# Side-chain swaps in an antibody Fv against a DUF5348 protein

The target was a DUF5348 domain-containing protein from Paenibacillus.

Target sequence: MKSQIQVELEKLLPQIKRVTNMIKDAEEDWPAHFDRTNPDDLYLRIMFYQIQGKLDDVRRAIRSMVAPVLKEGVLFKRQNGRYELQDGTYFTSGESIEYLLEEPGEDSRWVSSRIEHNGEDYYLFGRMELPLQGLRVRIKDIPLWD

Starting Fv, numbered sequentially along each chain: VH: QVQLQESGPGLVKPSETLSLTCTVSGFSVFSGDSHWVRQAPGKGLEWLGVIYDTGETEYNTPFTSRLTISVDTSKNQFSLKLSSVTAADTAVYYCARTHYGVLAHWGQGTLVTVSS VL: EIVLTQSPDFQSVTPKEKVTITCRASQSVNDVLHWYQQKPDQSPKLLIKHATTLASGIPSRFSGSGSGTDFTLTINSLEAEDAATYYCQQSLSTLWTFGQGTKLEIK

The two are predicted to dock like this:
């Protein structure tokens, strides 16, 4: 069942890319495609833009889920304030990272996130309270800004 | 699409300062480390230094007294200044940026000639 | 400073043959070693990251192996467009270094 779901999600990627490209093309020359005196046309333009954003999010999530694991390890903080894996792989702001979340009374799970920097230290987006030191993490082979 | 483009004078006189700028398109200059690498004619690649996403810098040992790497966030650019240049500094200069600590994105390079 | 020594410096190669280029580090770099291809008058292009992982868009005829101090770049069934200079590069140390390069030419 889970493998079948993954296959079906991957099949959506070309279709999502096709539709988002159509929307981008229409927005680029929008006066040729939307009548600015028609409130329904302006509504469609706005809705297409919002839907494009959501479809891009879905495309990124599917790519992240299916991408092979490039590297896995435990983070440690260097003297320069940067967090690294034992082999010297290091992280900069905005880079994707997955971490193993272990909470008392709950099953351990991999969680998709990203590294950010607040001017004082690096942190996991949305989880500033989780210490990075000693955290088990992995990275996947995903283009950064595709 | 990520793009890096070097710009600056192609000719610099000895003892003066070589100044180059790299314009970043497709992502923020703050999201990643920004490097300079050069290649003298007919020679190999030489790493010059980096400015980190934190604004801190690291320079290759021979350049610690002459090299300055800086960032201009309003223009999404980072820059190189190399003072007191000689003919030995004649090279193609590349800007490059990392993805998980690997130089994944490179500019096209710009030749800088140091000559009277 | 971690010195990377490539072998050979130069090789004249026949299309469709297998080519092997080595990189030796003066001390262990774990697997934090990367390979770049540079064609004449072009900027370097990432081929292999972390010793063994192909970069996005790189043909499967390229492969990397090794860890520690001894690394190998292999081109199976060489093609004419593979004529280039190849560099290894380590990023374990804060002072990044490149190998001296290996130039491949087509016979």
């Amino acid at each position: 069942m889970k493998s079948q779901i993954q296959v079906e999600l991957e099949k959506l990627l070309p279709q999502i890319k096709r539709v988002t490209n159509m929307i981008k093309d229409a927005e680029e020359d929008w006066p040729a495609h939307f009548d600015r005196t028609n409130p329904d046309d302006l509504y469609l333009r706005i809705m297409f833009y919002q839907i494009q954003g959501k479809l891009d999010d879905v495309r990124r999530a599917i790519r992240s889920m299916v991408a092979p694991v490039l590297k896995e390890g435990v983070l440690f903080k260097r003297q320069n304030g940067r967090y690294e894996l034992q082999d010297g792989t290091y992280f900069t702001s905005g880079e994707s990272i997955e971490y193993l979340l272990e909470e008392p009374g709950e099953d351990s799970r991999w969680v998709s996130s990203r590294i950010e920097h607040n001017g004082e230290d690096y942190y996991l987006f949305g989880r500033m309270e989780l210490p990075l030191q000693g955290l088990r993490v992995r990275i996947k082979d995903i283009p950064l800004w595709d | 699409q990520v793009q890096l483009q070097e710009s600056g004078p192609g000719l610099v006189k000895p003892s003066e300062t070589l100044s180059l700028t790299c314009t970043v398109s497709g992502f923020s200059v703050f999201s990643g480390d920004s490097h300079w690498v050069r290649q003298a004619p007919g020679k190999g690649l030489e790493w010059l230094g980096v400015i980190y996403d934190t604004g801190e810098t690291e320079y290759n040992t021979p350049f610690t007294s002459r090299l300055t790497i800086s960032v201009d966030t309003s223009k999404n650019q980072f820059s190189l200044k190399l003072s007191s240049v000689t003919a030995a500094d004649t090279a193609v200069y590349y800007c490059a940026r990392t993805h998980y600590g690997v130089l994944a994105h490179w500019g096209q390079g710009t030749l800088v000639t140091v000559s009277s | 400073e971690i010195v990377l020594t490539q072998s050979p410096d130069f090789q004249s190669v026949t299309p469709k043959e297998k080519v092997t280029i080595t990189c030796r580090a003066s001390q262990s770099v774990n697997d934090v070693l990367h390979w770049y291809q540079q064609k004449p008058d072009q900027s370097p292009k990432l081929l292999i990251k972390h010793a063994t992982t192909l970069a996005s868009g790189i043909p499967s005829r390229f492969s990397g192996s090794g860890s520690g101090t001894d690394f190998t770049l292999t081109i199976n069934s060489l093609e004419a467009e593979d004529a280039a200079t190849y560099y290894c590069q380590q990023s374990l140390s804060t002072l990044w270094t490149f190998g001296q390069g290996t130039k491949l030419e087509i016979k």

All structures and changes in binding described here were predicted by computation, not measured.

## The light-chain loops

In trial 1, light-chain T94W produced about the same predicted binding as the starting design, which remained the template, the best design so far. Neither threonine nor tryptophan at this CDR-L3 position kept a consistent contact with the target. Packing shifted a little elsewhere, but the added ring apparently found no surface to bury.

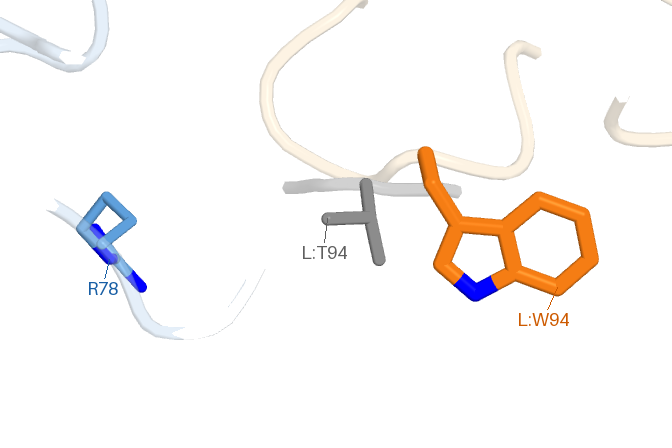
Light-chain T94W is shown with the old side chain in gray, the new one in orange and target Arg78 in blue. In every panel, a dashed line is a polar contact in that particular model; the text goes by what most predictions agree on, which may be fewer bonds.

With light-chain V32W, in trial 2, the Fv was predicted to bind more loosely. Val32 in CDR-L1 had rested against target loop residues Asp87 and Gly88. The tryptophan variant could not be placed reliably, so crowding by the much larger side chain was only a plausible explanation.

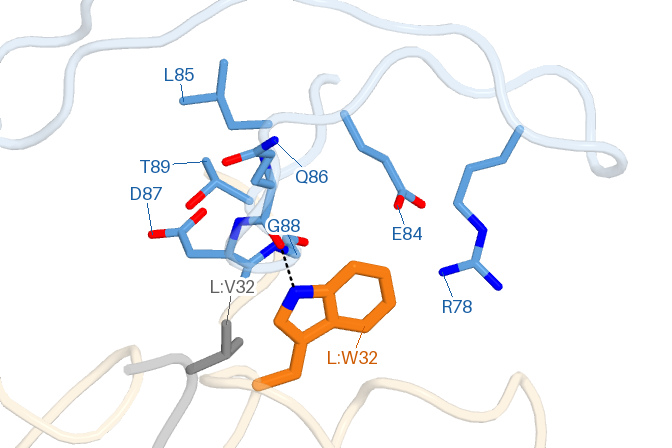
Light-chain V32W is shown with target Gln86, Asp87, Gly88 and Thr89.

## The first heavy-chain loop

When trial 3 introduced heavy-chain S31D, the complex was expected to form about as readily as before. Ser31 had only grazed target Ser93. Aspartate put a negative charge near target Glu116, but any repulsion seemed mild, perhaps because water screened it. The swap was not kept.

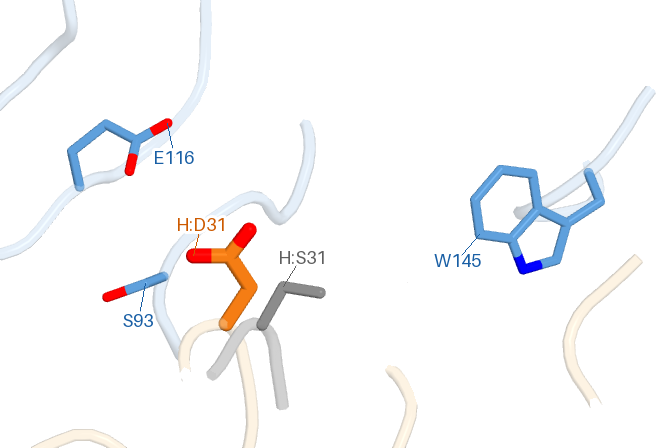
Heavy-chain S31D is shown with target Ser93, Glu116 and Trp145.

Heavy-chain G32T, in trial 4, left predicted binding essentially unaltered, and the template stood. Threonine, like glycine, merely brushed target Thr92 and Ser93, so its added methyl and hydroxyl groups appeared to contribute little.

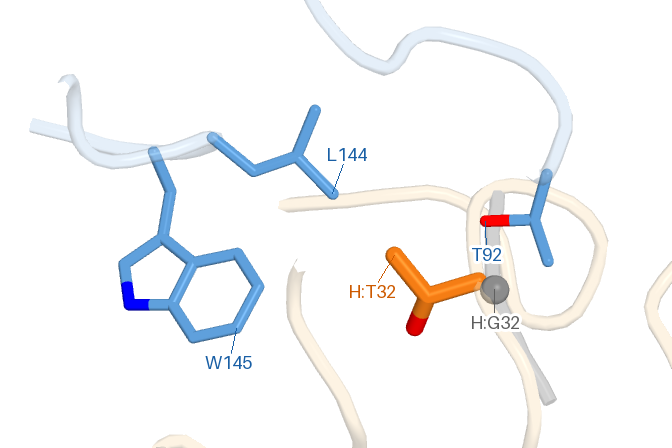
Heavy-chain G32T is shown with target Thr92, Leu144 and Trp145.

As for heavy-chain D33T, in trial 5, the modelled hold on the target loosened. Asp33 had formed a salt bridge with target Arg82, and had both hydrogen-bonded to and packed against target Tyr90. No dependable structure emerged for the variant, but a neutral, branched threonine probably could not replace the carboxylate's interactions.

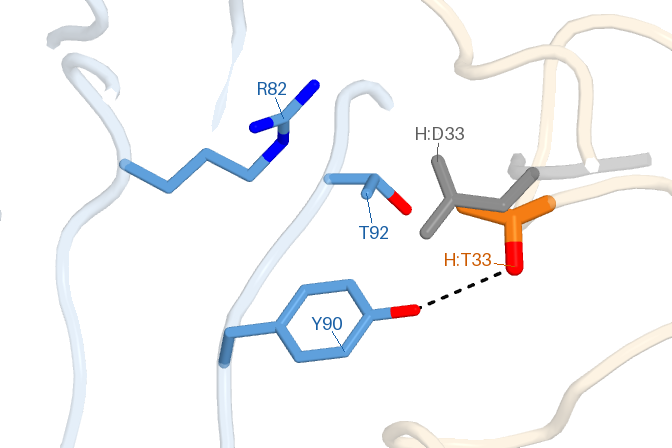
Heavy-chain D33T is shown with target Arg82, Tyr90 and Thr92.

## Heavy-chain loops facing the target's strands

Once the Fv carried heavy-chain Y100D, in trial 6, the complex was predicted to form less readily. Tyr100 in CDR-H3 had lain against target Phe91, Glu95, Ser96 and Ile139. It also hydrogen-bonded to the backbone of Ser96, while its own backbone bonded to Glu95. The variant's geometry was uncertain, but aspartate would remove the ring and bring a like charge toward that glutamate.

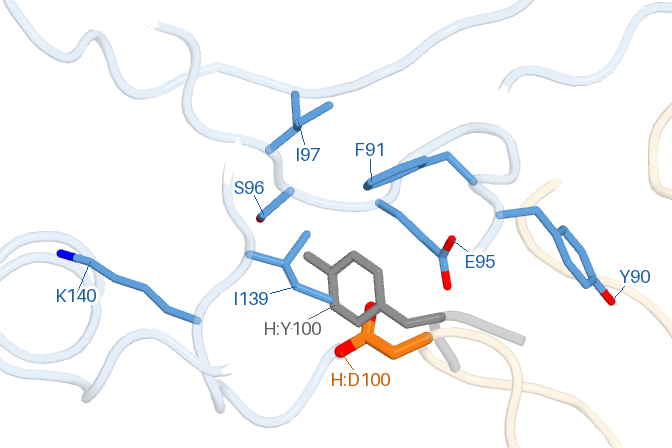
Heavy-chain Y100D, laid onto the earlier design's pose, is shown with target Phe91, Glu95, Ser96 and Ile139.

What heavy-chain Y100R produced in trial 7 was weaker predicted binding, with no trustworthy placement. Arginine could in principle pair with target Glu95. That both charges lost ground suggested that the missing tyrosine contacts mattered more than the sign of the charge.

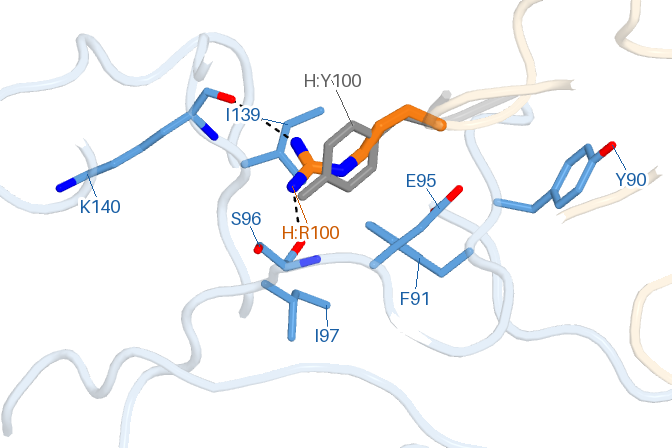
Heavy-chain Y100R is shown with target Phe91, Glu95 and Ile139.

With heavy-chain Y100H, in trial 8, computed binding was looser and the bound arrangement unresolved. Histidine retained an aromatic ring, but a smaller, more polar one, which might neither cover target Ile139 nor reach the backbone of target Ser96.

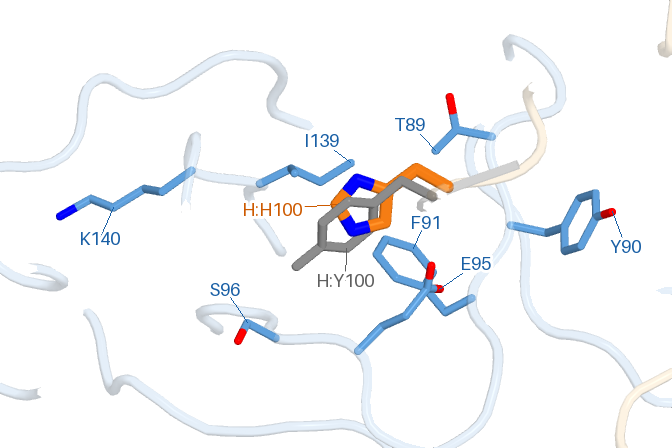
Heavy-chain Y100H is shown with target Phe91, Ser96 and Ile139.

After heavy-chain T54Y, in trial 9, the complex was expected to form about as readily, and the template was retained. Thr54 in CDR-H2 had leaned on target His117. The tyrosine's position was uncertain, so contacts could not explain why its bulk was tolerated.

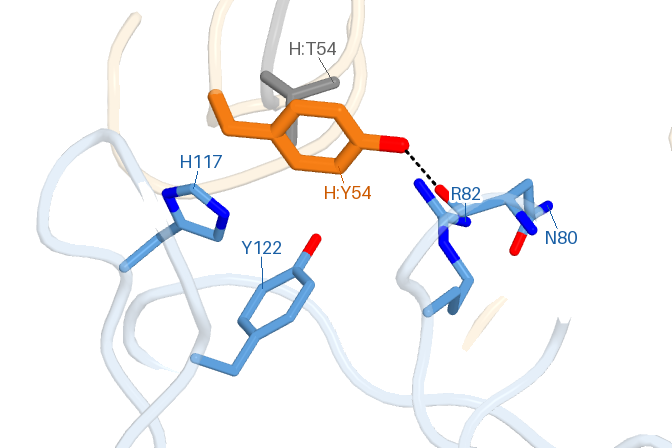
Heavy-chain T54Y is shown with target Asn80, Arg82, His117 and Tyr122.

Heavy-chain Y100G, in trial 10, gave weaker predicted binding. Glycine removed the side chain that had covered target Phe91 and Ile139, and may also have made the loop more flexible. No reliable structure was available, but the result suggested that the other replacements had suffered from losing tyrosine, beyond any clashes of their own.

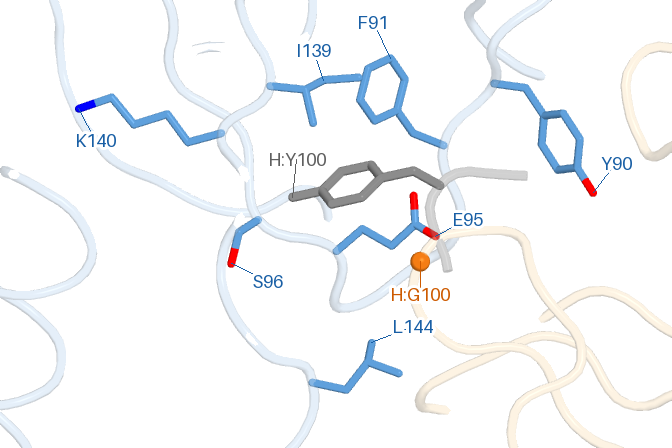
Heavy-chain Y100G is shown with target Phe91, Glu95, Ser96 and Ile139.

## Around the target's Asp87 to Ser93 segment

With heavy-chain G101N, in trial 11, the Fv was predicted to bind far more tightly, and this variant became the template. Gly101 in CDR-H3 had scarcely reached target Tyr90. Asparagine packed against target Thr89 and Tyr90 and hydrogen-bonded to the latter's backbone, a role suited to a short amide that can both donate and accept hydrogen bonds.

The effects extended to CDR-H1. Heavy-chain Ser31 and Gly32 gained hydrogen bonds to the backbone of target Ser93, and heavy-chain Asp33 gained one to target Thr92. Heavy-chain Asp33 and Tyr100 lost their packing against target Tyr90 and Ser96, respectively. The large gain may therefore have reflected better seating of both loops.

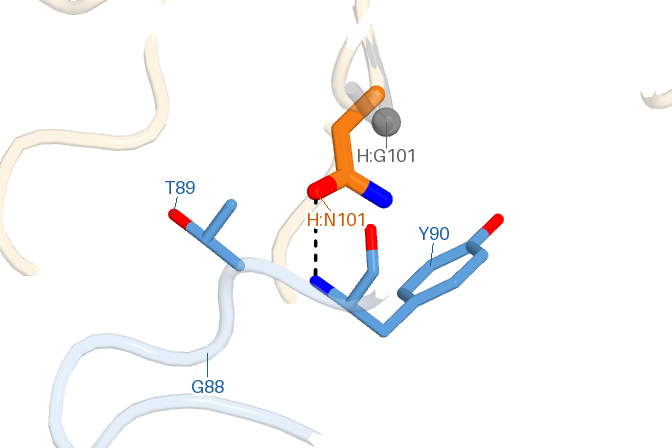
Heavy-chain G101N is shown with target Gly88, Thr89 and Tyr90.

When trial 12 added heavy-chain T98N, the complex was predicted to form more readily, and the swap was carried forward. Direct contacts explained little: threonine had skimmed target Leu144, and asparagine only skimmed that residue and target Tyr90. However, neighboring heavy-chain His99 gained packing against target Pro143 and a hydrogen bond to the backbone of target Leu144, suggesting an indirect benefit through the shape of CDR-H3.

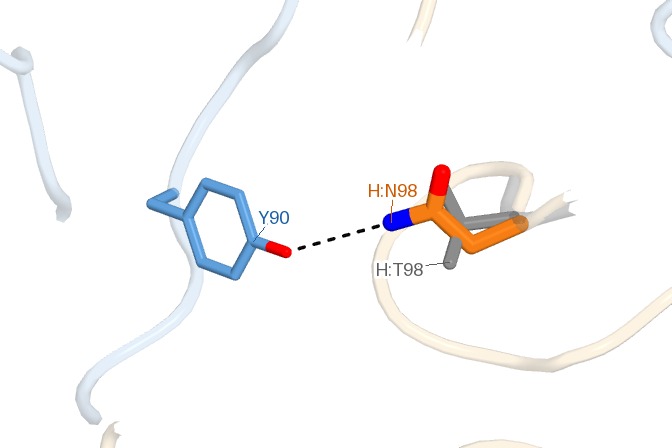
Heavy-chain T98N is shown with target Tyr90.

Heavy-chain T54P, in trial 13, produced no clear change in predicted binding and was not adopted. Proline kept the contact with target His117 and added one with target Gly119. Heavy-chain Asp53 gained packing against His117 but lost it against target Thr92 and Ser93, while heavy-chain Asp33 lost its hydrogen bond to target Tyr90. Gains and losses apparently cancelled.

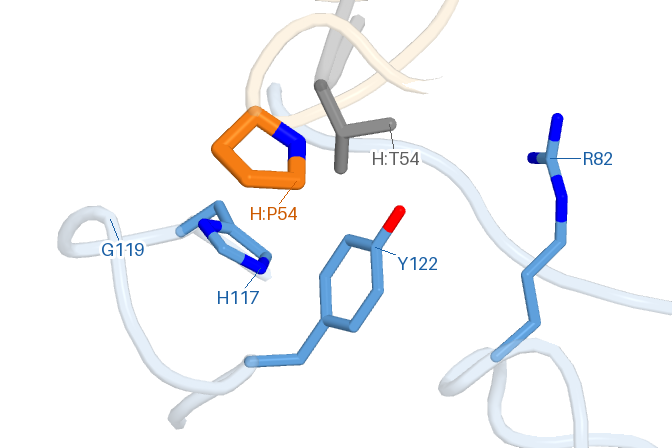
Heavy-chain T54P is shown with target Arg82, His117, Gly119 and Tyr122.

In the case of heavy-chain N98Y, in trial 14, modelled binding was looser, so the template kept Asn98. Where asparagine had made only glancing contacts, tyrosine packed against target Tyr90 and Glu95 and hydrogen-bonded to the Tyr90 backbone. Yet heavy-chain Asn101 lost both its packing and its hydrogen bond there, and light-chain Asn30 lost a bond to the backbone of target Asp87.

A new hydrogen bond from heavy-chain Asn101 to target Thr89 and packing of light-chain Lys49 against target Leu70 evidently did not compensate. The large ring seemed to gain its contacts by displacing a better-placed neighbor.

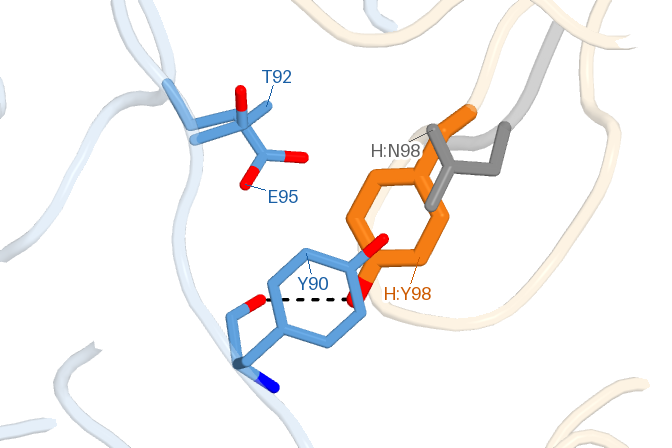
Heavy-chain N98Y is shown with target Tyr90, Thr92 and Glu95.

After light-chain V32L, in trial 15, the complex was expected to form more readily, and the swap joined the template. By this stage Val32 lay only at the fringe of target Lys71, Asp87 and Thr89. Leucine packed against target Gly88, although light-chain Leu92 lost its own contact there. Glycine leaves the backbone accessible, and leucine plausibly had the length to reach it without tryptophan's bulk.

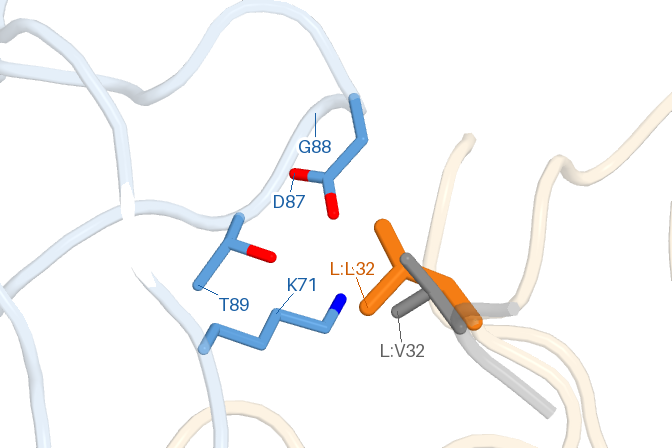
Light-chain V32L is shown with target Lys71, Asp87, Gly88 and Thr89.

What heavy-chain D53R produced in trial 16 was far weaker predicted binding. Asp53 in CDR-H2 had nestled against target Thr92, Ser93 and Tyr122, hydrogen-bonding to their hydroxyls and to the Ser93 backbone. The variant could not be modelled with confidence, but arginine, a long hydrogen-bond donor, probably disrupted a site suited to a compact acceptor. Nearby target Arg82 may also have repelled it.

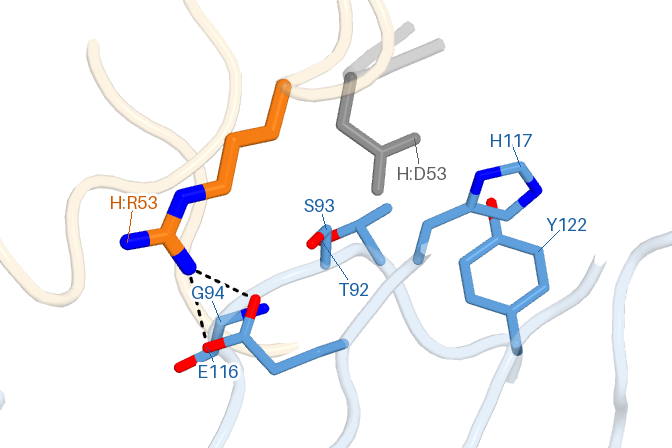
Heavy-chain D53R is shown with target Thr92, Ser93, His117 and Tyr122.

## The whole interface

The best design combined heavy-chain T98N/G101N with light-chain V32L. Its predicted binding was far better than that of the starting Fv, with moderate confidence in the modelled interface.

Final sequence: VH: QVQLQESGPGLVKPSETLSLTCTVSGFSVFSGDSHWVRQAPGKGLEWLGVIYDTGETEYNTPFTSRLTISVDTSKNQFSLKLSSVTAADTAVYYCARNHYNVLAHWGQGTLVTVSS VL: EIVLTQSPDFQSVTPKEKVTITCRASQSVNDLLHWYQQKPDQSPKLLIKHATTLASGIPSRFSGSGSGTDFTLTINSLEAEDAATYYCQQSLSTLWTFGQGTKLEIK

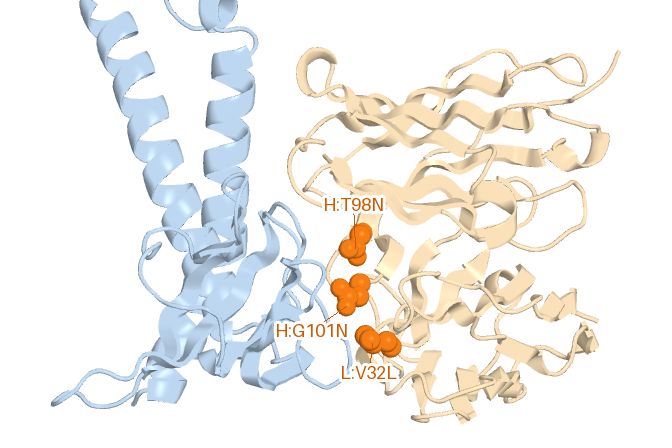
The final complex is shown with the target in pale blue, the Fv in pale orange and the side chains that differ from the start as orange spheres.

Against this target, the predictions favored a CDR-H3 that hydrogen-bonded to exposed backbone. Heavy-chain Tyr100 outperformed every replacement tried, Asn101 brought the largest gain, and Asn98 appeared to support His99, while also bonding to target Tyr90 in the final model. Short carboxylates at heavy-chain positions 33 and 53 suited the hydroxyl-rich patch of target Tyr90, Thr92, Ser93 and Tyr122. At light-chain position 32, a medium-sized aliphatic side chain did best. Salt bridges from light-chain Asp31 and Lys49 to target Lys71 and Asp141, respectively, persisted but were never tested.

The swaps tried at heavy-chain positions 31, 32 and 54 and light-chain position 94 made little predicted difference. The predictions disfavored large aromatics at heavy-chain position 98 or light-chain position 32, the loss of heavy-chain Tyr100 or Asp33, and above all arginine in place of heavy-chain Asp53.